The target site on RhaR, an HTH-type transcriptional activator from Bacteroidota, poses a problem of mixed chemistry. Its largely helical surface sets aromatic and aliphatic side chains among charged ones, so a binder has to cover nonpolar patches while leaving nearby charges either paired or in water.

The target sequence is: MLFWAAHNFRQREAASERIEKFSAVSGSGITVALVVSQYLEQSASSGTLARFESITKAFRKILERDFITVKKPAEYAQALNISTAYLNECVKNTTGHSVSYHIQERIILEAKRLLYHSNQSVKEIAAELGYDDYPYFSRLFSKVTGHTALSFRKKNRD

The starting design, a 63-residue minibinder that meets the target with two helices, is: PSPAERRRAIELRGERLVLLMAEHDLRQMLAQLPPGSPEARAYEAAIRIVEMAIRSVERELAQ

Predicted complex (target, then binder):
């Protein structure tokens, strides 16, 4: 389900035409067009998928380290020195899912482990996972899993 | 949405991805240049144009 094919010739032509339109209107001149044209020719080379995979791997590493304290996609993008939009595209092309999806899934995975392996209250689990607002955490759990945290615990423990 | 609207959205998202890659790579090139040099100023101007193009695509997608 990867979309590196979105880099096909037609997509490059459309991007070039849009850039030329704004270059002409802005009076930016031939220099801007040459810089962008040189880039687009260079980027036609292979290796795009490997680069998306490399960025996604770096994101997963930071996610595993920081998911309790870092909840916002923009903060992960900042740590990687890339834009949030670009990180999202790299991750979506590699995994089929957004950055937000992966953050939520990692949190909920840990919540499920704590529900199964401990007697902590939902409020205590939320706090351990970095959520001051446990009603918000409860709604997130239900949204992602389809079940309340207490229902999940009851169903999955004797 | 209509089949034509769905096709247009797919085309726009692909165009957006190309523009996002261009912006990223231009910024990496700029970072390697002496600040304020004529070449750095040309890259800065190119980045501004690419950003405008991205915003234009995003406006169309939001419609």
């Amino acid at each position: 389900m990867l979309f590196w094919a979105a880099h096909n010739f037609r997509q490059r032509e459309a991007a070039s035409e849009r850039i030329e339109k704004f270059s002409a209107v802005s009076g930016s001149g031939i220099t801007v067009a040459l810089v962008v044209s040189q880039y687009l020719e260079q980027s036609a080379s292979s290796g795009t998928l490997a680069r998306f995979e490399s960025i996604t791997k770096a994101f997963r590493k930071i996610l595993e380290r920081d998911f309790i304290t870092v909840k916002k996609p923009a903060e992960y993008a900042q740590a990687l020195n890339i834009s949030t939009a670009y990180l999202n595209e790299c991750v979506k092309n590699t995994t089929g899912h957004s950055v937000s999806y992966h953050i939520q899934e990692r949190i909920i995975l840990e919540a499920k482990r704590l529900l199964y392996h401990s007697n902590q209250s939902v409020k205590e689990i939320a706090a351990e996972l970095g959520y001051d607002d446990y009603p918000y955490f409860s709604r997130l759990f239900s949204k992602v899993t389809g079940h309340t945290a207490l229902s999940f615990r009851k169903k999955n423990r004797d | 949405p209509s089949p034509a609207e769905r096709r247009r959205a797919i085309e726009l998202r692909g165009e957006r991805l190309v523009l996002l890659m261009a912006e990223h790579d231009l910024r990496q090139m700029l970072a390697q240049l002496p600040p304020g040099s004529p070449e750095a100023r040309a890259y800065e101007a190119a980045i501004r144009i690419v950003e405008m193009a991205i915003r234009s695509v995003e406006r169309e997608l939001a419609q």

Every structure and every effect on binding described here comes from computation, and none from experiment.

The first variant carries p.Val18Ile in binder helix 1 and is predicted to be tolerated. Valine lies against target Gln11, Arg12 and Ala15, and isoleucine keeps these neighbours while also reaching target Trp4. The extra carbon fits but brings no evident benefit, so the starting design remains the best design so far.

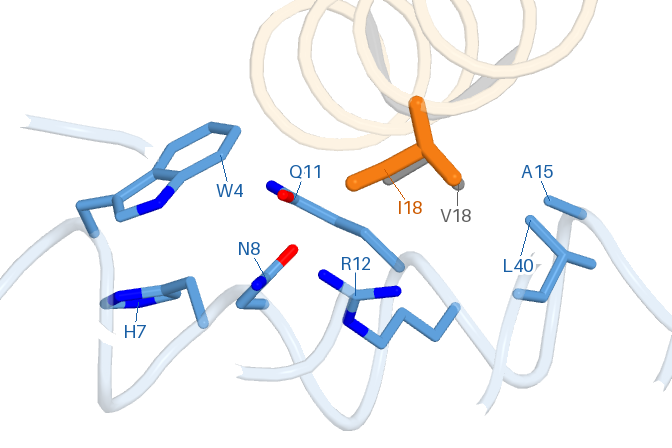
Binder p.Val18Ile is shown near target Trp4, Gln11, Arg12 and Ala15, with the old side chain gray, the new one orange and target residues blue. Here and below, any dashes link polar atoms that lie close in one sampled model; the text goes by what most predictions agree on, which may be fewer bonds.

With p.His24Phe and p.Ala53Gln together, predicted binding is weaker. Binder His24 in helix 1 rests against target Ile82 and Tyr86, and binder Ala53 in helix 2 against target Arg18 and Phe22. The variant cannot be placed reliably, so its new contacts are unknown. Either the loss of histidine's polar ring or the arrival of an amide beside an aromatic surface could be responsible, and neither mutation is kept.

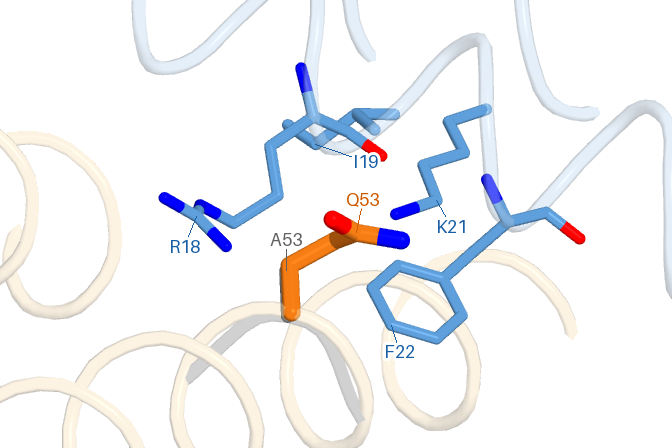
Binder p.Ala53Gln is overlaid on the earlier design's pose, near target Arg18, Ile19 and Phe22.

The mutation p.Glu15His leaves predicted binding about the same. In helix 1, binder Glu15 touches target Ala14 and Ala15 and forms a salt bridge with target Arg18, whereas histidine finds no lasting partner. The binder shifts: its Val18 trades target Gln11 and Arg12 for Leu40, and its Arg8 no longer sits near the like charge of target Arg18. These adjustments may offset the lost salt bridge. Glutamate stays.

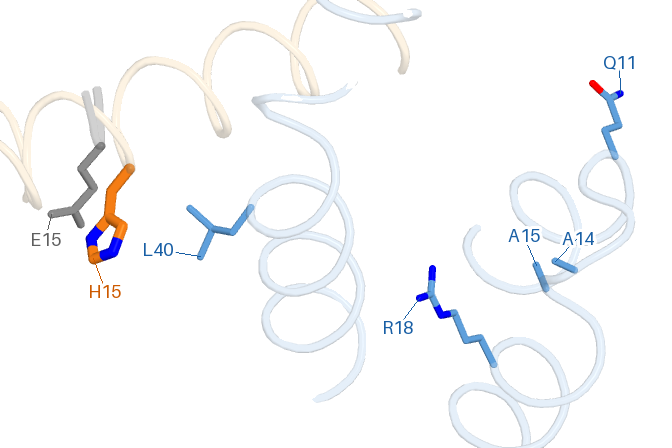
Binder p.Glu15His is shown with target Ala14, Ala15, Arg18 and Leu40.

The modelled interaction gets weaker with p.Asp25Glu. Binder Asp25, in helix 1, lies against target Tyr39, hydrogen-bonds to it and forms a salt bridge with target Arg51. Glutamate keeps the charge but adds a methylene, which suggests that the reach of the carboxylate matters, although no dependable pose confirms this. Aspartate is retained.

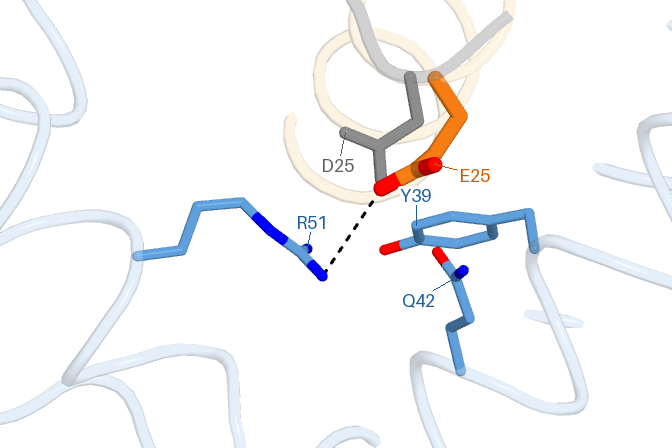
Binder p.Asp25Glu is shown with target Tyr39, Gln42 and Arg51.

Combining p.Arg16Asp and p.Leu20Phe in helix 1 is predicted to be damaging. Beforehand, binder Arg16 pairs with target Glu89 and binder Leu20 sits against target Ala85. Aspartate might repel the glutamate, or the phenyl ring might crowd the alanine, but the new arrangement is uncertain and the effects cannot be separated. Both mutations are dropped.

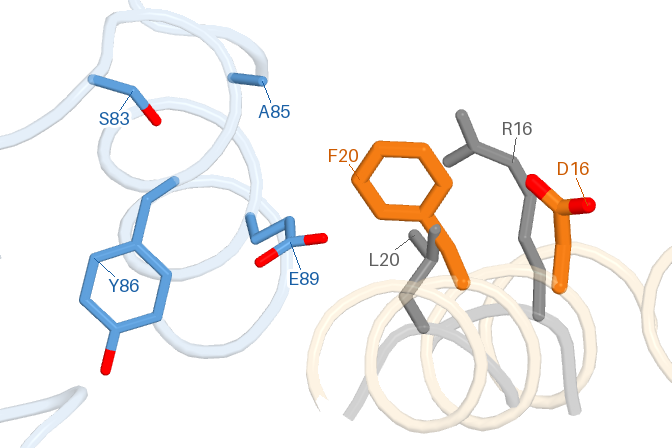
Binder p.Arg16Asp and p.Leu20Phe are shown with target Ala85, Tyr86 and Glu89.

In helix 2, p.Ile49Val makes little difference to predicted binding. Valine meets target Ile19, Phe22, Ser23 and Val32 just as isoleucine does, so a smaller branched side chain appears sufficient for this mostly nonpolar patch. The best design so far is unchanged.

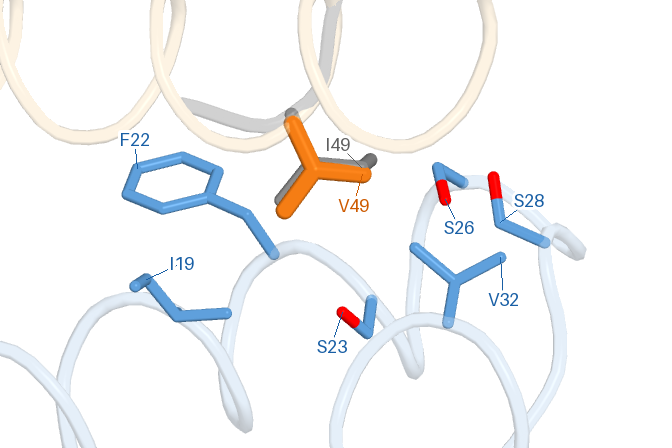
Binder p.Ile49Val is shown with target Ile19, Phe22, Ser23 and Val32.

With p.Arg16Phe, predicted binding is stronger. The salt bridge to target Glu89 gives way to a phenyl ring lying against the same residue. Next door, binder Leu17 gains contact with target Tyr86 and Asn93, while binder Arg13 comes near the like charge of target Lys92. Better packing along this part of helix 1 plausibly outweighs the electrostatic costs. This variant becomes the best design so far.

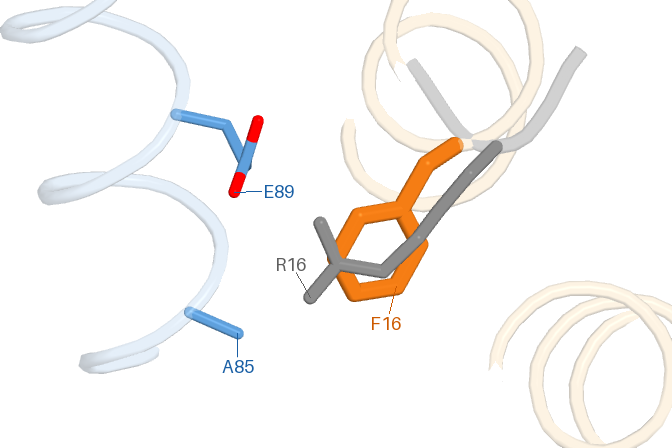
Binder p.Arg16Phe is shown with target Ala85 and Glu89.

Adding p.Arg13Val and p.Asp25Leu makes the modelled interaction much weaker. In the best design so far, binder Arg13 forms a salt bridge with target Glu89, and binder Asp25 engages target Tyr39 and Arg51. No trustworthy pose emerges, but hydrocarbon side chains can supply neither salt bridges nor hydrogen bonds. Either loss could contribute, and the pair is discarded.

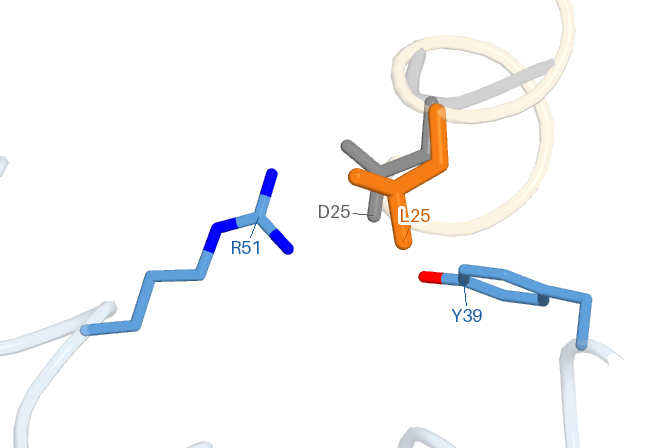
Binder p.Asp25Leu is overlaid on the earlier design's pose, beside target Tyr39 and Arg51.

The helix 1 mutation p.Ala22Ile is predicted to be severely damaging. Alanine's methyl group sits against target Tyr39, the residue that binder Asp25 also engages. A bulky, branched replacement may hold the helices apart, though the variant's placement is too uncertain to show a clash. Alanine remains.

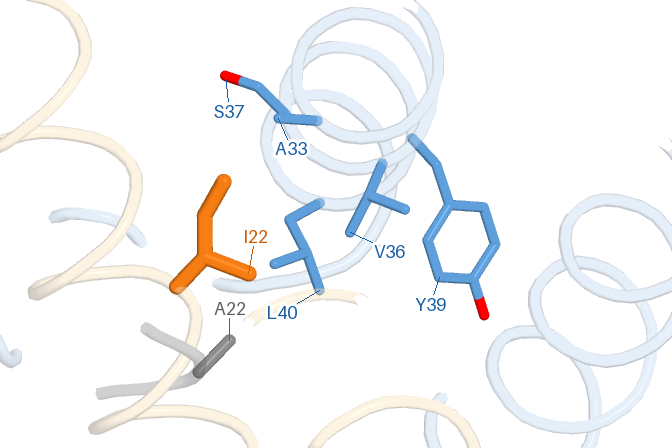
Binder p.Ala22Ile is shown with target Val36, Tyr39 and Leu40.

For p.Glu15Leu with p.Leu17Gln, predicted binding is far weaker. Binder Glu15 pairs with target Arg18, while binder Leu17 nestles among target Phe52, Tyr86, Glu89, Cys90 and Asn93. The replacements' contacts are unresolved. Since histidine is tolerated at binder position 15, suspicion falls on placing polar glutamine in a partly aromatic pocket, but this variant does not isolate it. Neither mutation is carried forward.

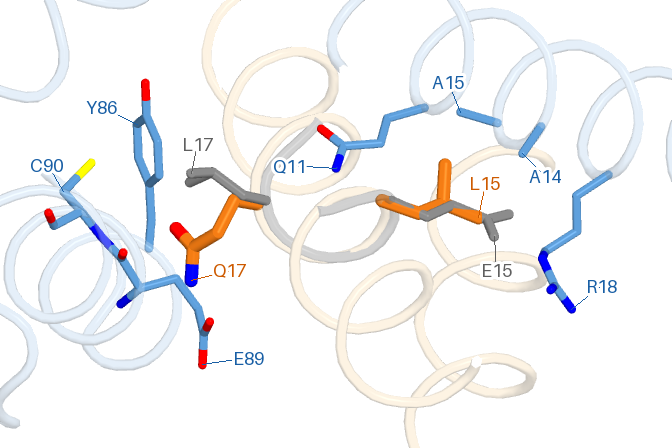
Binder p.Glu15Leu and p.Leu17Gln are overlaid on the earlier design's pose, with target Ala15, Arg18, Tyr86 and Glu89.

The modelled interaction gets much weaker with p.Ala46Leu in helix 2. Alanine only grazes target Val32, Val35 and Val36. Leucine would match their chemistry, but light contact need not mean spare room. Crowding is a reasonable guess in the absence of a reliable structure, and the mutation is set aside.

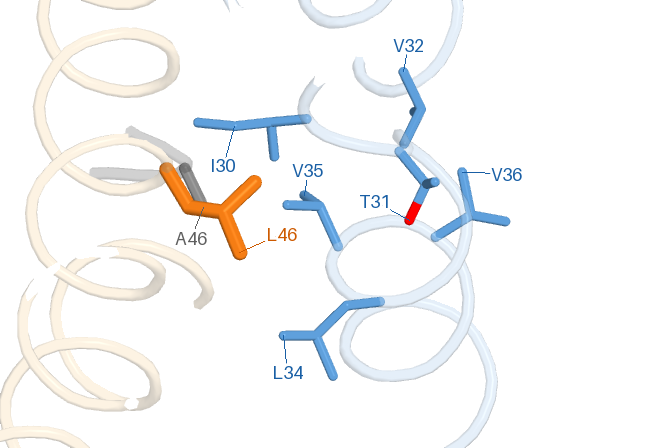
Binder p.Ala46Leu is shown with target Val32, Val35 and Val36.

Together, p.Val18Phe and p.Ser56Gln are predicted to be highly damaging. Binder Val18 lies along target Gln11, Arg12 and Ala15, while binder Ser56, in helix 2, hydrogen-bonds to target Arg18 and touches Phe22. The ring may be too large where isoleucine fits, or glutamine too long to preserve the hydrogen bond. The binding geometry is left unsettled, and both original residues stay.

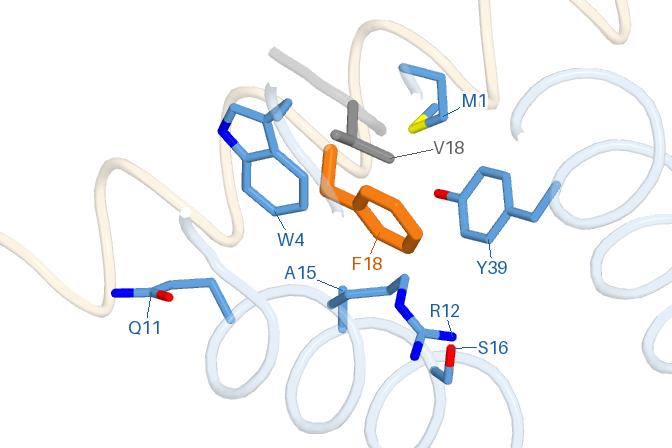
Binder p.Val18Phe is shown with target Trp4, Gln11, Arg12, Ala15 and Tyr39.

A variant with p.Leu26Pro and p.Ala45Ser has far weaker predicted binding and is not kept. Binder Leu26 merely brushes target Val35 and Val36, as binder Ala45 does target Val32, so the old contacts explain little and the new ones are unknown. Proline lacks a backbone amide hydrogen and may distort helix 1, although a contribution from serine in helix 2 cannot be excluded.

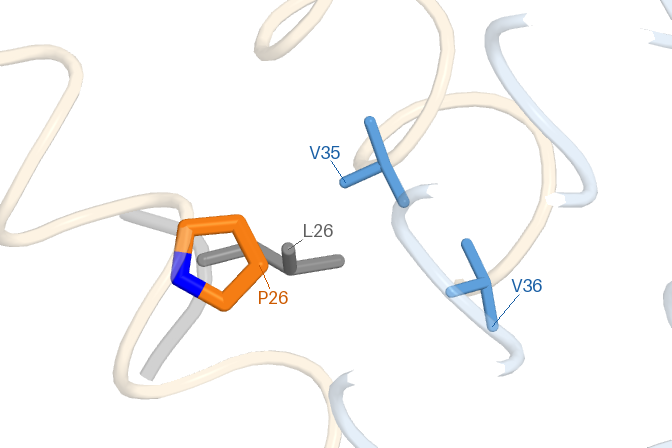
Binder p.Leu26Pro is overlaid on the earlier design's pose, near target Val35 and Val36.

On its own, p.Leu17Met makes predicted binding much weaker. Leucine occupies the pocket lined by target Phe52, Tyr86, Glu89, Cys90 and Asn93, whereas the methionine variant cannot be positioned with confidence. Methionine is also nonpolar, but unbranched and more flexible, so the pocket seems to select for shape as well as hydrophobicity. Leucine is retained.

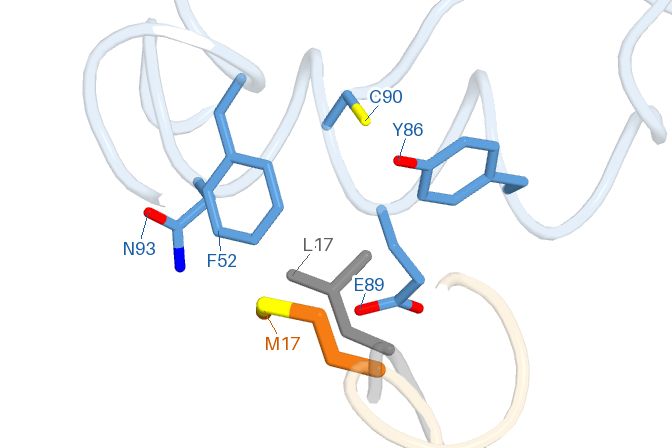
Binder p.Leu17Met is shown with target Phe52, Tyr86, Glu89, Cys90 and Asn93.

Pairing p.Ile49Val with p.Met52Glu in helix 2 is predicted to be advantageous. Valine keeps isoleucine's contacts, glutamate lies against target Phe22 as methionine did, and binder Val50 gains contact with target Ile19. The earlier neutral result for valine hints at a role for glutamate, but it comes from a design without binder Phe16, and the contacts give no clear reason for the gain. Both mutations join the best design so far.

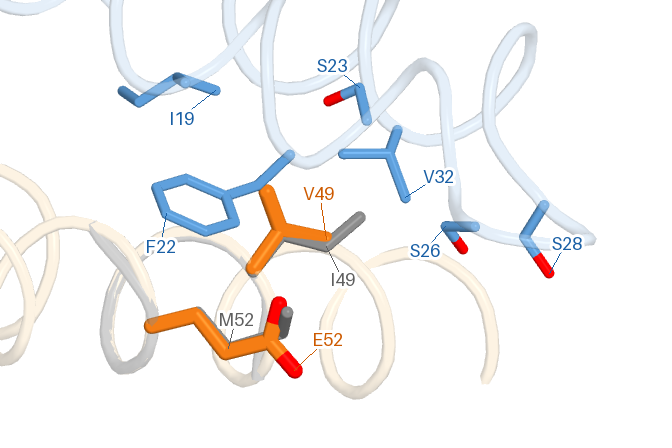
Binder p.Ile49Val and p.Met52Glu are shown with target Ile19, Phe22, Ser23 and Val32.

With p.Leu19Tyr and p.Ala53Leu, the modelled interaction gets stronger. In helix 1, binder position 19 exchanges target Ala15 and Ile19 for Arg18 and Val36. In helix 2, leucine keeps alanine's contacts with target Arg18 and Phe22 and adds Ile19 and Val36. Binder Val18 leaves target Gln11 and Ala15 for Tyr39 and Leu40, binder Met21 settles against target Tyr39, and binder Glu15 loses target Ala14. The larger side chains appear to repack the interface, though neither can take sole credit. Both are kept.

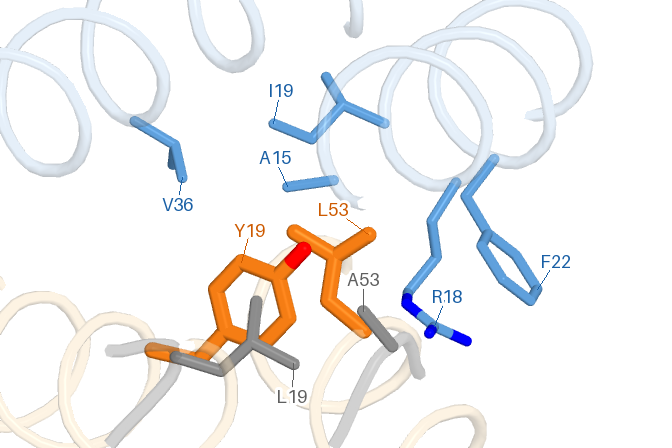
Binder p.Leu19Tyr and p.Ala53Leu are shown with target Ala15, Arg18, Ile19, Phe22 and Val36.

The best design overall carries p.Arg16Phe, p.Leu19Tyr, p.Ile49Val, p.Met52Glu and p.Ala53Leu. Its predicted binding is far stronger than that of the starting design, and its interface is modelled with confidence.

Its sequence is: PSPAERRRAIELRGEFLVYLMAEHDLRQMLAQLPPGSPEARAYEAAIRVVEELIRSVERELAQ

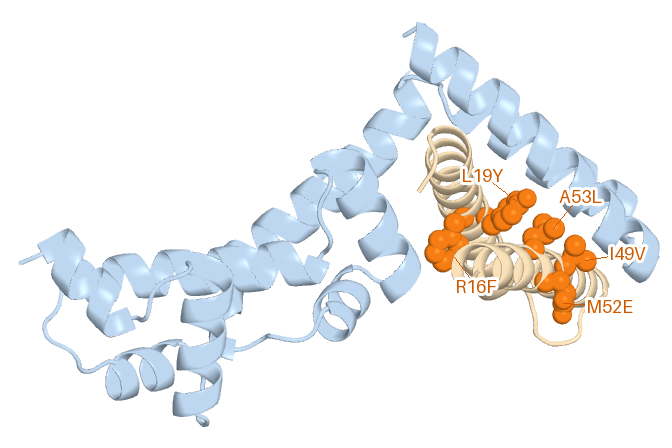
The final complex is shown with the target pale blue, the binder pale orange and side chains that differ from the start as orange spheres.

Against this target, the predictions favor closely fitted nonpolar packing flanked by well-placed polar groups. On binder helix 1, that means leucine at position 17 against target Phe52 and Tyr86, with phenylalanine beside it at 16. Target Tyr39 is best met by a small residue at binder position 22 and by aspartate at 25, which also pairs with target Arg51. Binder Met21 packs extensively here, although it is never varied.

On binder helix 2, the predictions favor alanine at 46, valine at 49 together with glutamate at 52, and leucine at 53 together with tyrosine at 19 on the other helix. These residues cover the surface around target Ile19, Phe22, Val32 and Val36, while binder Glu15, Ser56 and Glu60 offer polar partners to target Arg18.

The predictions disfavor added bulk at binder positions 22 and 46, and even the seemingly conservative methionine at 17 or glutamate at 25. Proline in helix 1 and joint removal of the salt bridges at binder positions 13 and 25 also look best avoided, though that evidence comes only from paired mutations.